The target is a plasmid stabilization system protein from Cyanophyceae.

Target sequence: MSNKYQVIIQPEAEQGIKEAYYWISSYSPRNARSWLEGIYKAIMTLEQMPLRCSVAFENNFFEEEIRQLLYGKGKNTYRILFTVVEQTVHILYVRHSAQKPLSPEDDQQP

Starting nanobody, numbered sequentially along the chain: EVQLVESGGGLVQAGGSLRLSCAASGFTVSDYMMTWYRQAPGKEREWVAAILADDTIHYADSVKGRFTISRDNSKNTVYLQMNSLKPEDTAVYYCNVQGYYDDYGGYAYWGQGTQVTVSS

Computed backbone of the complex, before any changes:
């Protein structure tokens, strides 16, 4: 029981998921539902071996080490940005891979 | 199976140029996000540039306008053209690919790195 990581999705990440879902749903409600199920499934894989993932583009802007998990493929790739503190994975942001990397001004947290 | 081999590093005077290569095998570079990172002694590994499967390109602010990432799909190779080099660009440069969550398990793969040294 205690050898799994707890995964907590932060409000900014939930907002990113919601925005992507609405965008996809405007063209295909069925694909949006599948995408939504898939991205939560991808996030939950971080219960195991979250450190397998690369550091994110934004890592140098934060005191904590920020990593990324890639969901989707090709032009429909999303970056799931997270940090690991003890036995907890904090999902910080979900961004389309074509969006420019976050800058210090884009992130309001210290 | 997945292998990345960097080359092209060396010693260069400030203001000079170098071109790094990352020869990939075991996967097709055009299908994945390909990334350059660098690490100076005693510092954390720092992102430099990325080229995405859809040809979108991102640069770190510290290298924008001086470095150019590119890809030659026929050679399965990614390049980093570094111009106007500064002493602060001194680092080991690493090529990186990361799998999707359901492809290669989401694991990151790294080359062994190539040293770039910029003298003042």
């Amino acid at each position: 029981m205690s050898n799994k990581y707890q995964v907590i999705i932060q409000p900014e990440a939930e907002q990113g998921i919601k925005e992507a879902y609405y965008w996809i749903s405007s063209y295909s409600p069925r694909n949006a539902r599948s995408w939504l199920e898939g991205i939560y499934k991808a996030i939950m894989t971080l219960e195991q071996m979250p450190l397998r993932c690369s550091v994110a583009f934004e890592n140098n802007f934060f005191e904590e080490e920020i990593r990324q998990l890639l969901y989707g493929k090709g032009k429909n790739t999303y970056r799931i940005l997270f940090t690991v503190v003890e036995q907890t994975v904090h999902i910080l942001y979900v961004r389309h891979s074509a969006q420019k990397p976050l800058s210090p001004e884009d992130d309001q947290q210290p | 199976e997945v292998q990345l081999v960097e080359s092209g590093g060396g010693l260069v005077q400030a203001g000079g140029s170098l071109r790094l290569s990352c020869a990939a095998s075991g996967f097709t570079v055009s299908d994945y996000m390909m990334t350059w990172y660098r690490q100076a002694p005693g510092k954390e590994r720092e992102w430099v540039a990325a080229i995405l499967a859809d040809d979108t390109i991102h640069y770190a602010d510290s290298v924008k306008g001086r470095f150019t990432i590119s890809r030659d799909n026929s050679k399965n190779t990614v390049y980093l053209q570094m111009n106007s080099l500064k002493p602060e660009d001194t680092a080991v440069y690493y090529c990186n690919v990361q799998g999707y969550y359901d492809d290669y398990g989401g694991y990151a793969y790294w080359g062994q790195g190539t040293q770039v040294t910029v003298s003042s």

All structures and binding outcomes here were computed from models of the complex, not measured.

## Mutant 1: Q98A/A108T

In the binder's CDR3, Q98 hydrogen-bonded to the backbone of target S54 and Q68 and lay against L70, while A108 paired backbone to backbone with target R52. Predicted binding was sharply reduced, and the mutant could not be placed reliably. Alanine cannot make glutamine's side-chain bonds, and a branched threonine may have disturbed the backbone pairing.

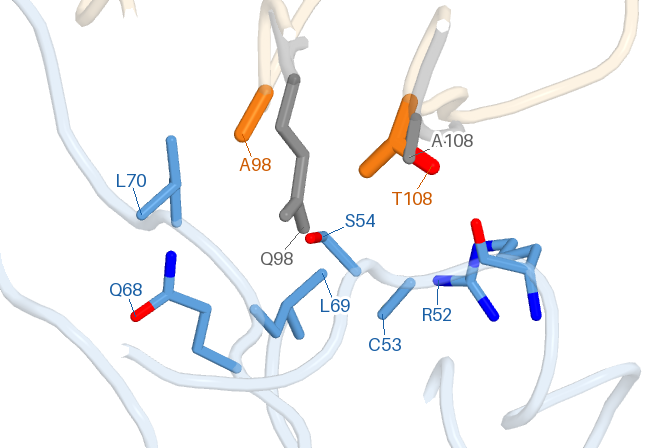
Q98A/A108T overlaid on the reference pose near target R52, S54, Q68 and L70, with old side chains gray, new ones orange and target residues blue. These views use one predicted model apiece and draw its polar contacts as dashes; a bond that most other predictions lack is treated as absent in the text.

## Mutant 2: A53N/G106E/Y107I

A53 in CDR2 grazed target G74. In CDR3, G106 skimmed target R52, C53 and L69, and Y107 rested on M49 and R52. The modelled interface deteriorated badly. E106 formed a salt bridge with target R52, but I107 kept little of the tyrosine's contact, and binder D54, H58 and Y100 each lost some packing. The new charge pair apparently could not offset a looser fit.

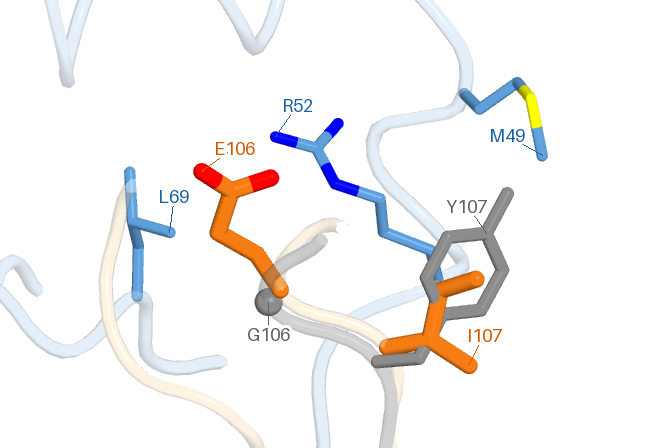
G106E/Y107I beside target M49, R52 and L69.

## Mutant 3: Y101M/G106F/Y107Q

Binder Y101 lay across target helix residues A42 and T45 and strand residues L69 and Y71, with a backbone bond to L70. G106 and Y107 sat by target R52. These edits were expected to hurt greatly, and no dependable complex emerged. Phenylalanine may have been too large for the glycine's place, though the loss of the tyrosines could also have mattered.

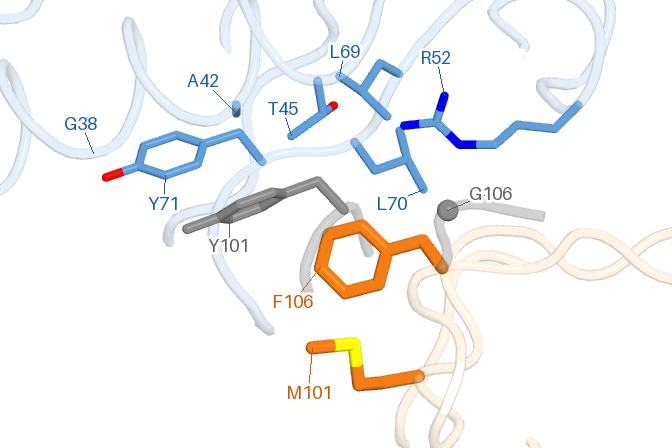
Y101M/G106F overlaid on the reference pose near target A42, T45, R52 and L69.

## Mutant 4: M33F/H58T/Y101M

M33 in CDR1 touched target F57 and L70. H58 in CDR2 bonded to the backbone of target S97 and leaned on A98 and P101, and Y101 spanned the target's helix and strand. The combination was predicted to be very harmful, leaving the binding mode uncertain. Threonine was probably too short to replace the histidine, but separate patches had changed at once.

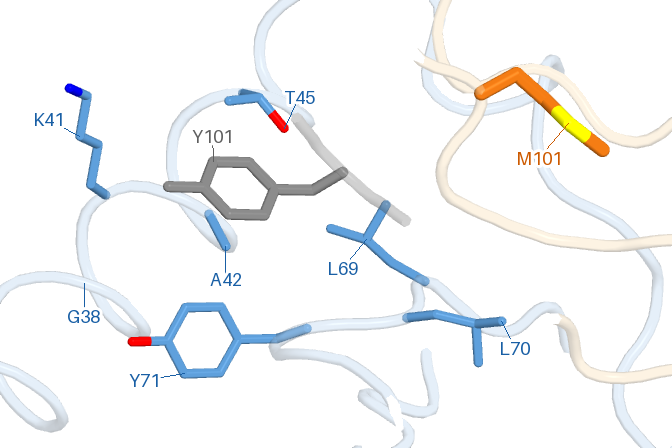
Y101M overlaid on the reference pose near target A42, T45, L69 and Y71.

## Mutant 5: H58R/Y107L

Binder H58 held the target's S97–P101 loop, and Y107 covered target M49 and R52. The pair was predicted to impair binding. R58 retained only target P101, and L107 only R52, while binder W47, T56 and Y101 also shed contacts. A long, flexible arginine seemed a poor substitute for a compact ring that could both pack and hydrogen-bond.

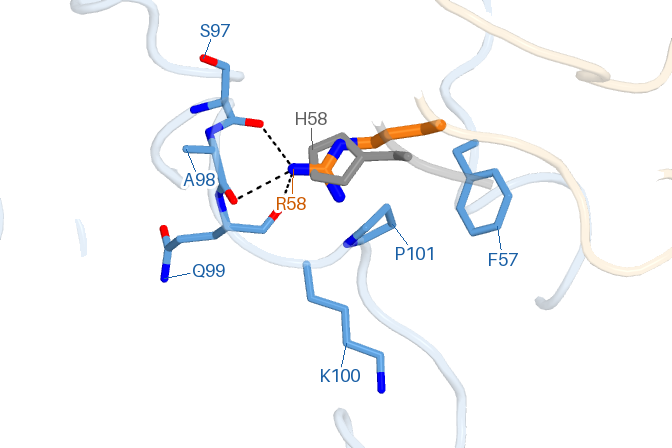
H58R beside target F57 and the S97–P101 loop.

## Mutant 6: T35H/Y101V

T35 in CDR1 only brushed target F57, whereas Y101 reached target A42, T45, L69 and Y71. Predicted binding was essentially unchanged, and the starting design remained the reference. V101 kept target A42, L69 and the backbone bond to L70. H35 now pressed against target F57, and binder D103 formed a salt bridge with target K73. Either the tyrosine ring was dispensable or these gains covered its loss.

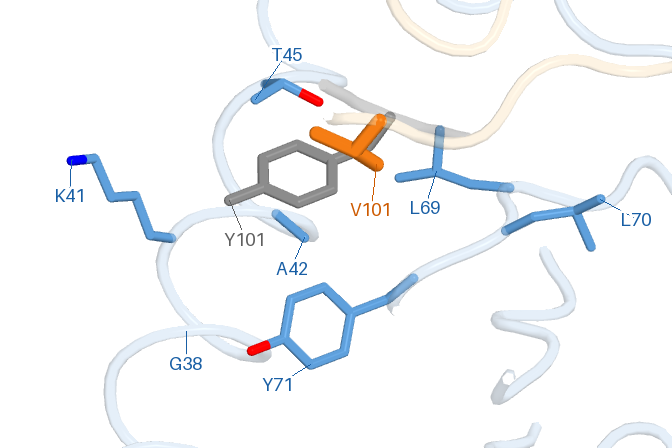
Y101V beside target A42, T45, L69, L70 and Y71.

## Mutant 7: T56N/Q98F/Y100G

T56 in CDR2 touched target A98, Q98 bonded to the target backbone, and Y100 in CDR3 lay along target L70, G72, K73 and T77. The edits were expected to hurt severely, and the pose became unreliable. Losing both a polar anchor and a broad aromatic surface plausibly left CDR3 with too little grip.

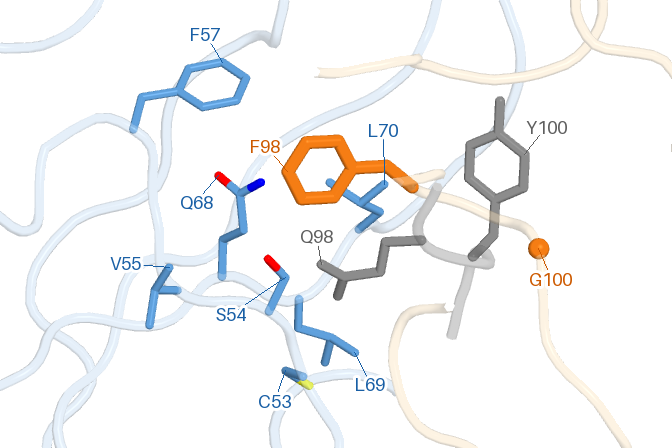
Q98F/Y100G overlaid on the reference pose near target S54, Q68 and L70.

## Mutant 8: G99F/G105Y

Both glycines were in CDR3: G99 was marginally in contact with target L70, and G105 made a backbone bond to target R52. The modelled interface improved, and this mutant became the reference. Neither ring added appreciable packing. Binder D103 gained a salt bridge with target K73, while Q98 lost its bond to target Q68. The contacts did not clearly explain the gain, though replacing glycines may have stiffened the loop.

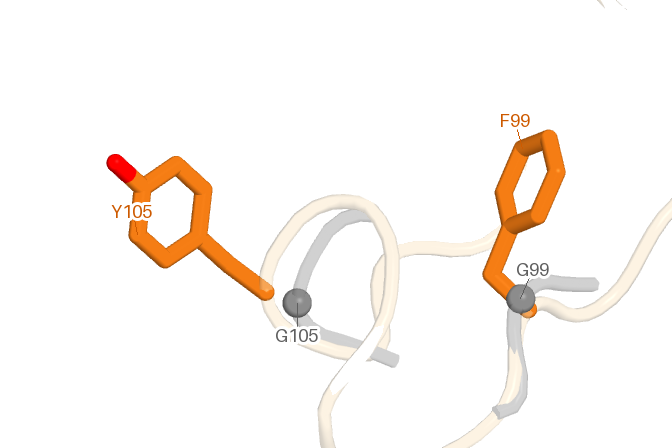
G99F/G105Y, with no target residue close enough to be drawn.

## Mutant 9: M33F/F99G/Y105D

In the new reference, binder M33 touched target F57, L70 and R79, F99 grazed L70, and Y105 bonded through its backbone to R52. Predicted binding was much reduced. F33 additionally reached target S97 and D105 kept the backbone bond, but binder H58 lost target A98 and Y101 lost T45. Removing the newly added rings may have undone their benefit, or F33 may have shifted the fit.

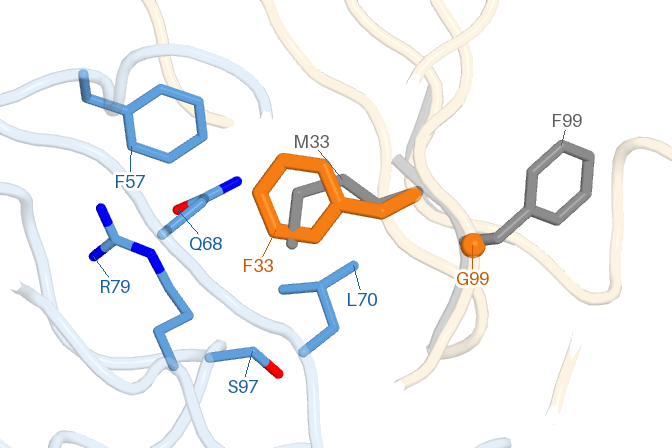
M33F/F99G beside target F57, L70, R79 and S97.

## Mutant 10: Q98E/D103Y

Binder Q98 bonded to the backbone of target S54 and touched L70, and D103 paired with target K73. The edits were predicted to impair binding heavily, with no trustworthy placement. Glutamate has glutamine's shape but cannot donate a hydrogen bond to a backbone carbonyl, and tyrosine cannot keep the salt bridge. Either loss could have contributed.

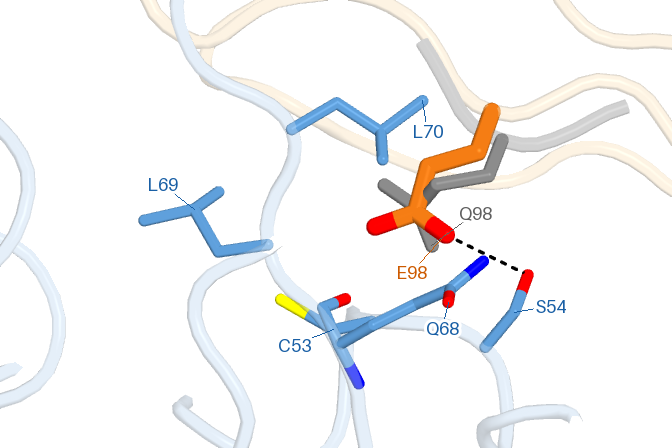
Q98E beside target S54, Q68 and L70.

## Mutant 11: T35S/Y105F/Y107H

Binder T35 lay at the edge of target F57, Y105 offered only its backbone bond to target R52, and Y107 rested on that arginine. This set was predicted to improve binding and was carried forward as the reference. F105 kept the bond and settled against target T45, Q48, M49 and R52, while S35 and H107 made much the same contacts as their predecessors. Binder Q98 and W110 gained contacts with target S54, although the D103 salt bridge disappeared. The likeliest benefit was that a ring without a hydroxyl suited the methionine and the aliphatic parts of its neighbours, but no mutant isolated that edit.

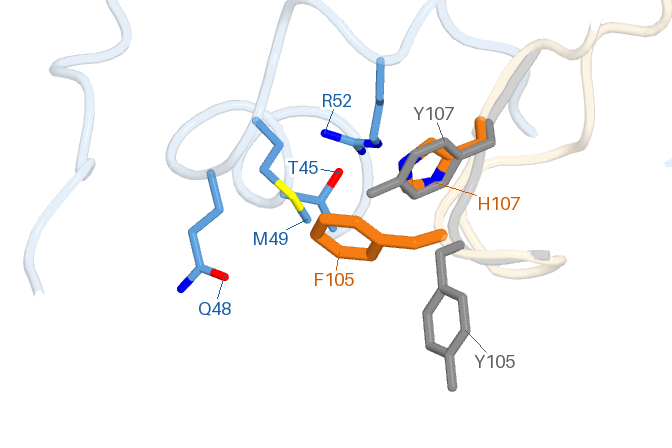
Y105F/Y107H beside target T45, Q48, M49 and R52.

## Mutant 12: F99M/Y100W

Binder F99 had little contact with target L70, while Y100 stretched from L70 to G72, K73 and T77. The pair was predicted to be strongly harmful, and the complex was poorly defined. Tryptophan may not have fitted the tyrosine's site, or methionine may have supported the loop less well.

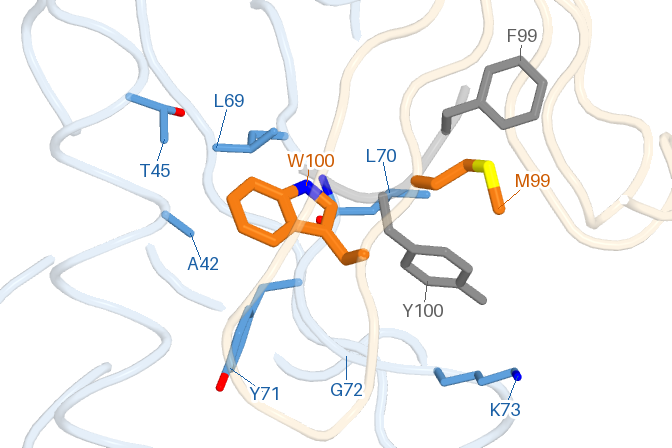
F99M/Y100W beside target L70, Y71, G72 and K73.

## Mutant 13: Q98V/Y101F/F105Q

Binder Q98 hydrogen-bonded to target S54, Y101 bridged the target's helix and strand, and F105 covered the patch around target M49. Predicted binding fell steeply, and no convincing arrangement was found. Valine removed the polar anchor and glutamine removed the ring, probably larger disturbances than the loss of a hydroxyl at 101.

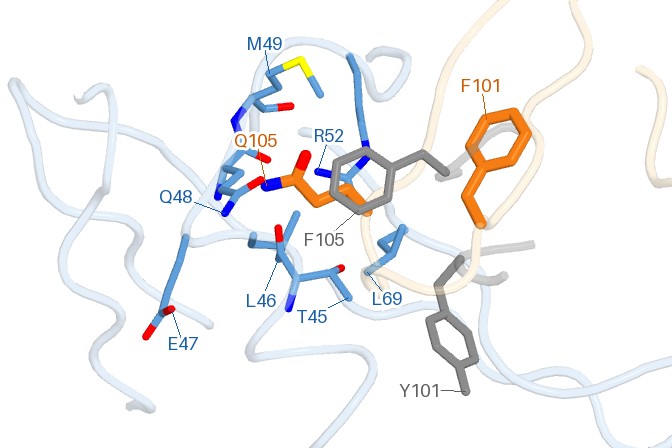
Y101F/F105Q overlaid on the reference pose near target T45, Q48, M49 and R52.

## Mutant 14: A50G/G106F

A50 in CDR2 sat against target F57, and G106 lay lightly over target R52, C53 and L69. The edits were expected to hurt considerably, and the pose was again uncertain. Glycine removed a methyl from the F57 contact, while phenylalanine may have crowded the target at 106.

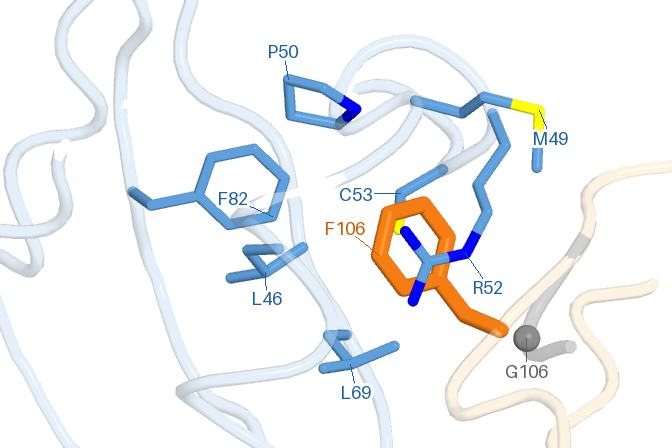
G106F overlaid on the reference pose near target M49, R52, C53 and L69.

## Mutant 15: A53P/Y100P/Y101L

Binder A53 was just within reach of target G74, and Y100 and Y101 flanked the target strand around L70. The modelled interface deteriorated. P53 changed little, but P100 kept only target L70. L101 retained target A42, T45 and the backbone bond while losing L69 and Y71. The nanobody still docked, probably weakened by covering less of the strand and the following loop.

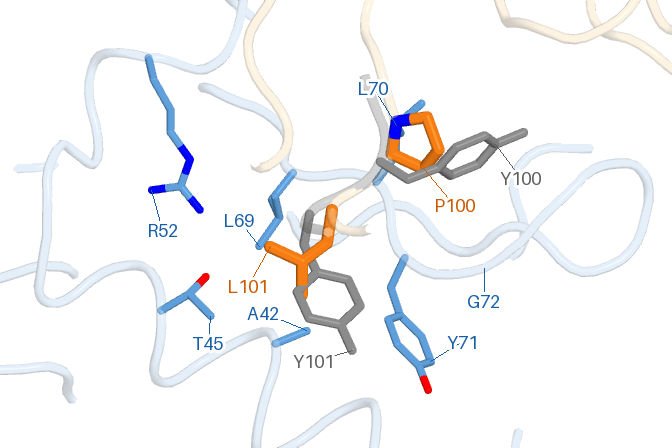
Y100P/Y101L beside target A42, T45, L69, L70, Y71 and G72.

## Mutant 16: D54W/A108G

D54 in CDR2 lay against target K75, and A108 bonded to the backbone of target R52 while touching C53 and S54. Binding was predicted to be greatly impaired, with no reliable docking. Tryptophan replaced a small acid beside a lysine, and glycine may have loosened the backbone pairing.

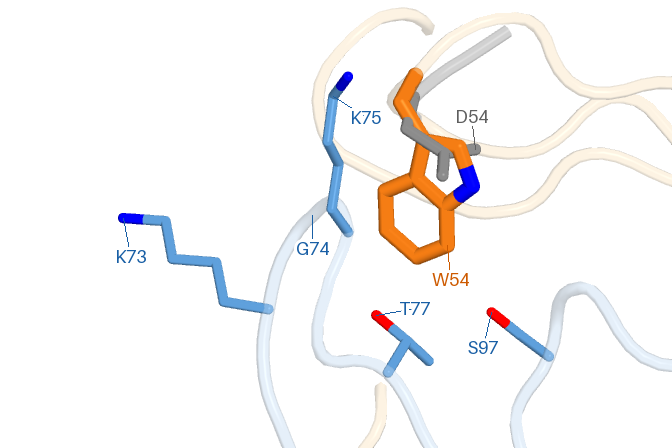
D54W overlaid on the reference pose near target K73, G74 and K75.

## Mutant 17: Q98Y/Y100K/G106N

Binder Q98 held target S54, Y100 lay beside target K73, and G106 skimmed target R52, C53 and L69. The edits were predicted to be highly harmful, and the model did not settle on a credible complex. Lysine brought like charges together, and the larger residues at 98 and 106 may have lacked room.

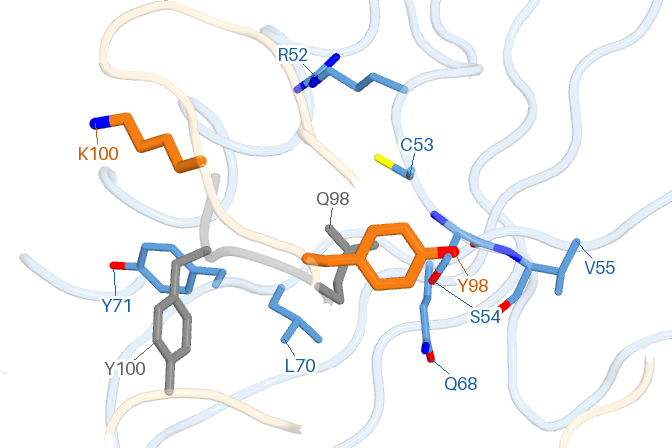
Q98Y/Y100K overlaid on the reference pose near target S54, Q68, L70 and Y71.

## Mutant 18: Y101F/G106S

Binder Y101 contacted target A42, T45, L69 and Y71, and G106 made only glancing contact near target C53. Predicted binding was markedly reduced. F101 lost only target T45 and S106 added nothing, but the unedited F105 came away from target T45, Q48 and M49. Since valine had been tolerated at 101, albeit in another background, I suspect the serine altered a turn that needed glycine.

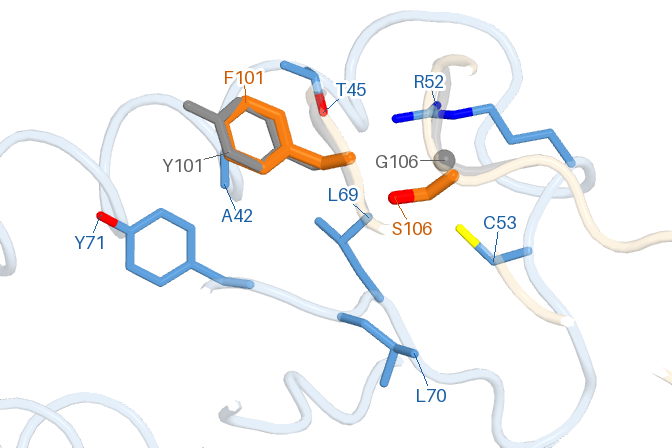
Y101F/G106S beside target A42, T45, R52, C53 and L69.

## Mutant 19: D54Q/Q98L

Binder D54 neighboured target K75, and Q98 bonded to both the backbone and side chain of target S54. The pair was expected to hurt substantially, and the placement was doubtful. Leucine is close to glutamine in size but cannot make those bonds, and neutralizing D54 may have weakened an attraction to the lysine.

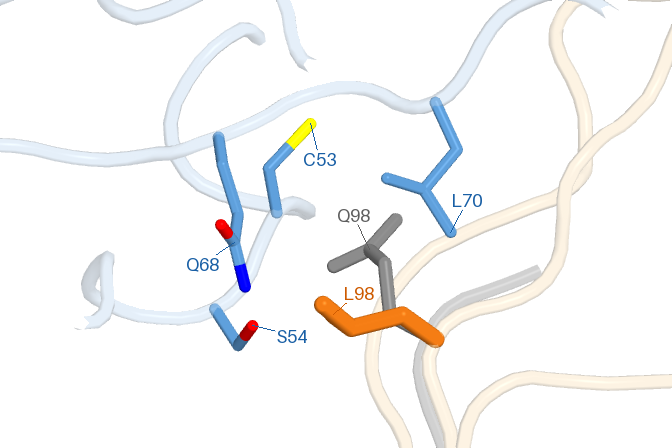
Q98L overlaid on the reference pose near target C53, S54, Q68 and L70.

## What the target wants

The best design was mutant 11, which differed from the start by T35S/G99F/G105F/Y107H and had a confidently modelled interface with better predicted binding.

Final sequence: EVQLVESGGGLVQAGGSLRLSCAASGFTVSDYMMSWYRQAPGKEREWVAAILADDTIHYADSVKGRFTISRDNSKNTVYLQMNSLKPEDTAVYYCNVQFYYDDYFGHAYWGQGTQVTVSS

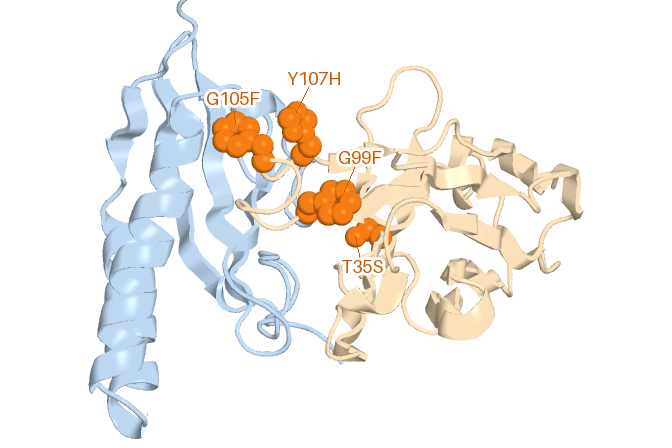
The final complex, with the target pale blue, the binder pale orange and side chains that differ from the start shown as orange spheres.

The predictions favor a CDR3 that bonds to the target's backbone and covers the nearby nonpolar surface. Binder Q98 supplied an amide for target S54, the backbone at 101 paired with target L70, and the backbones at 105 and 108 held target R52. Around these, the models favor tyrosine at 100 along target L70–K73, a hydrophobic side chain at 101 against target A42 and L69, and phenylalanine at 105 over target T45, Q48 and M49. Rings at 99 and 107 accompanied the best result, although the role of F99 remained unexplained.

Outside CDR3, the predictions favor keeping the nonpolar M33, W47 and A50 around target F57, Y37 bonded to the backbone of target V55, H58 on the target's S97–P101 loop, and the acidic D54 beside target K75.

They argue against replacing Q98 or Y100, adding a side chain at G106, or trading packing for a salt bridge. Every mutant that changed one of those positions was predicted to bind less well, but each carried other edits too, so these preferences are inferred from recurring patterns.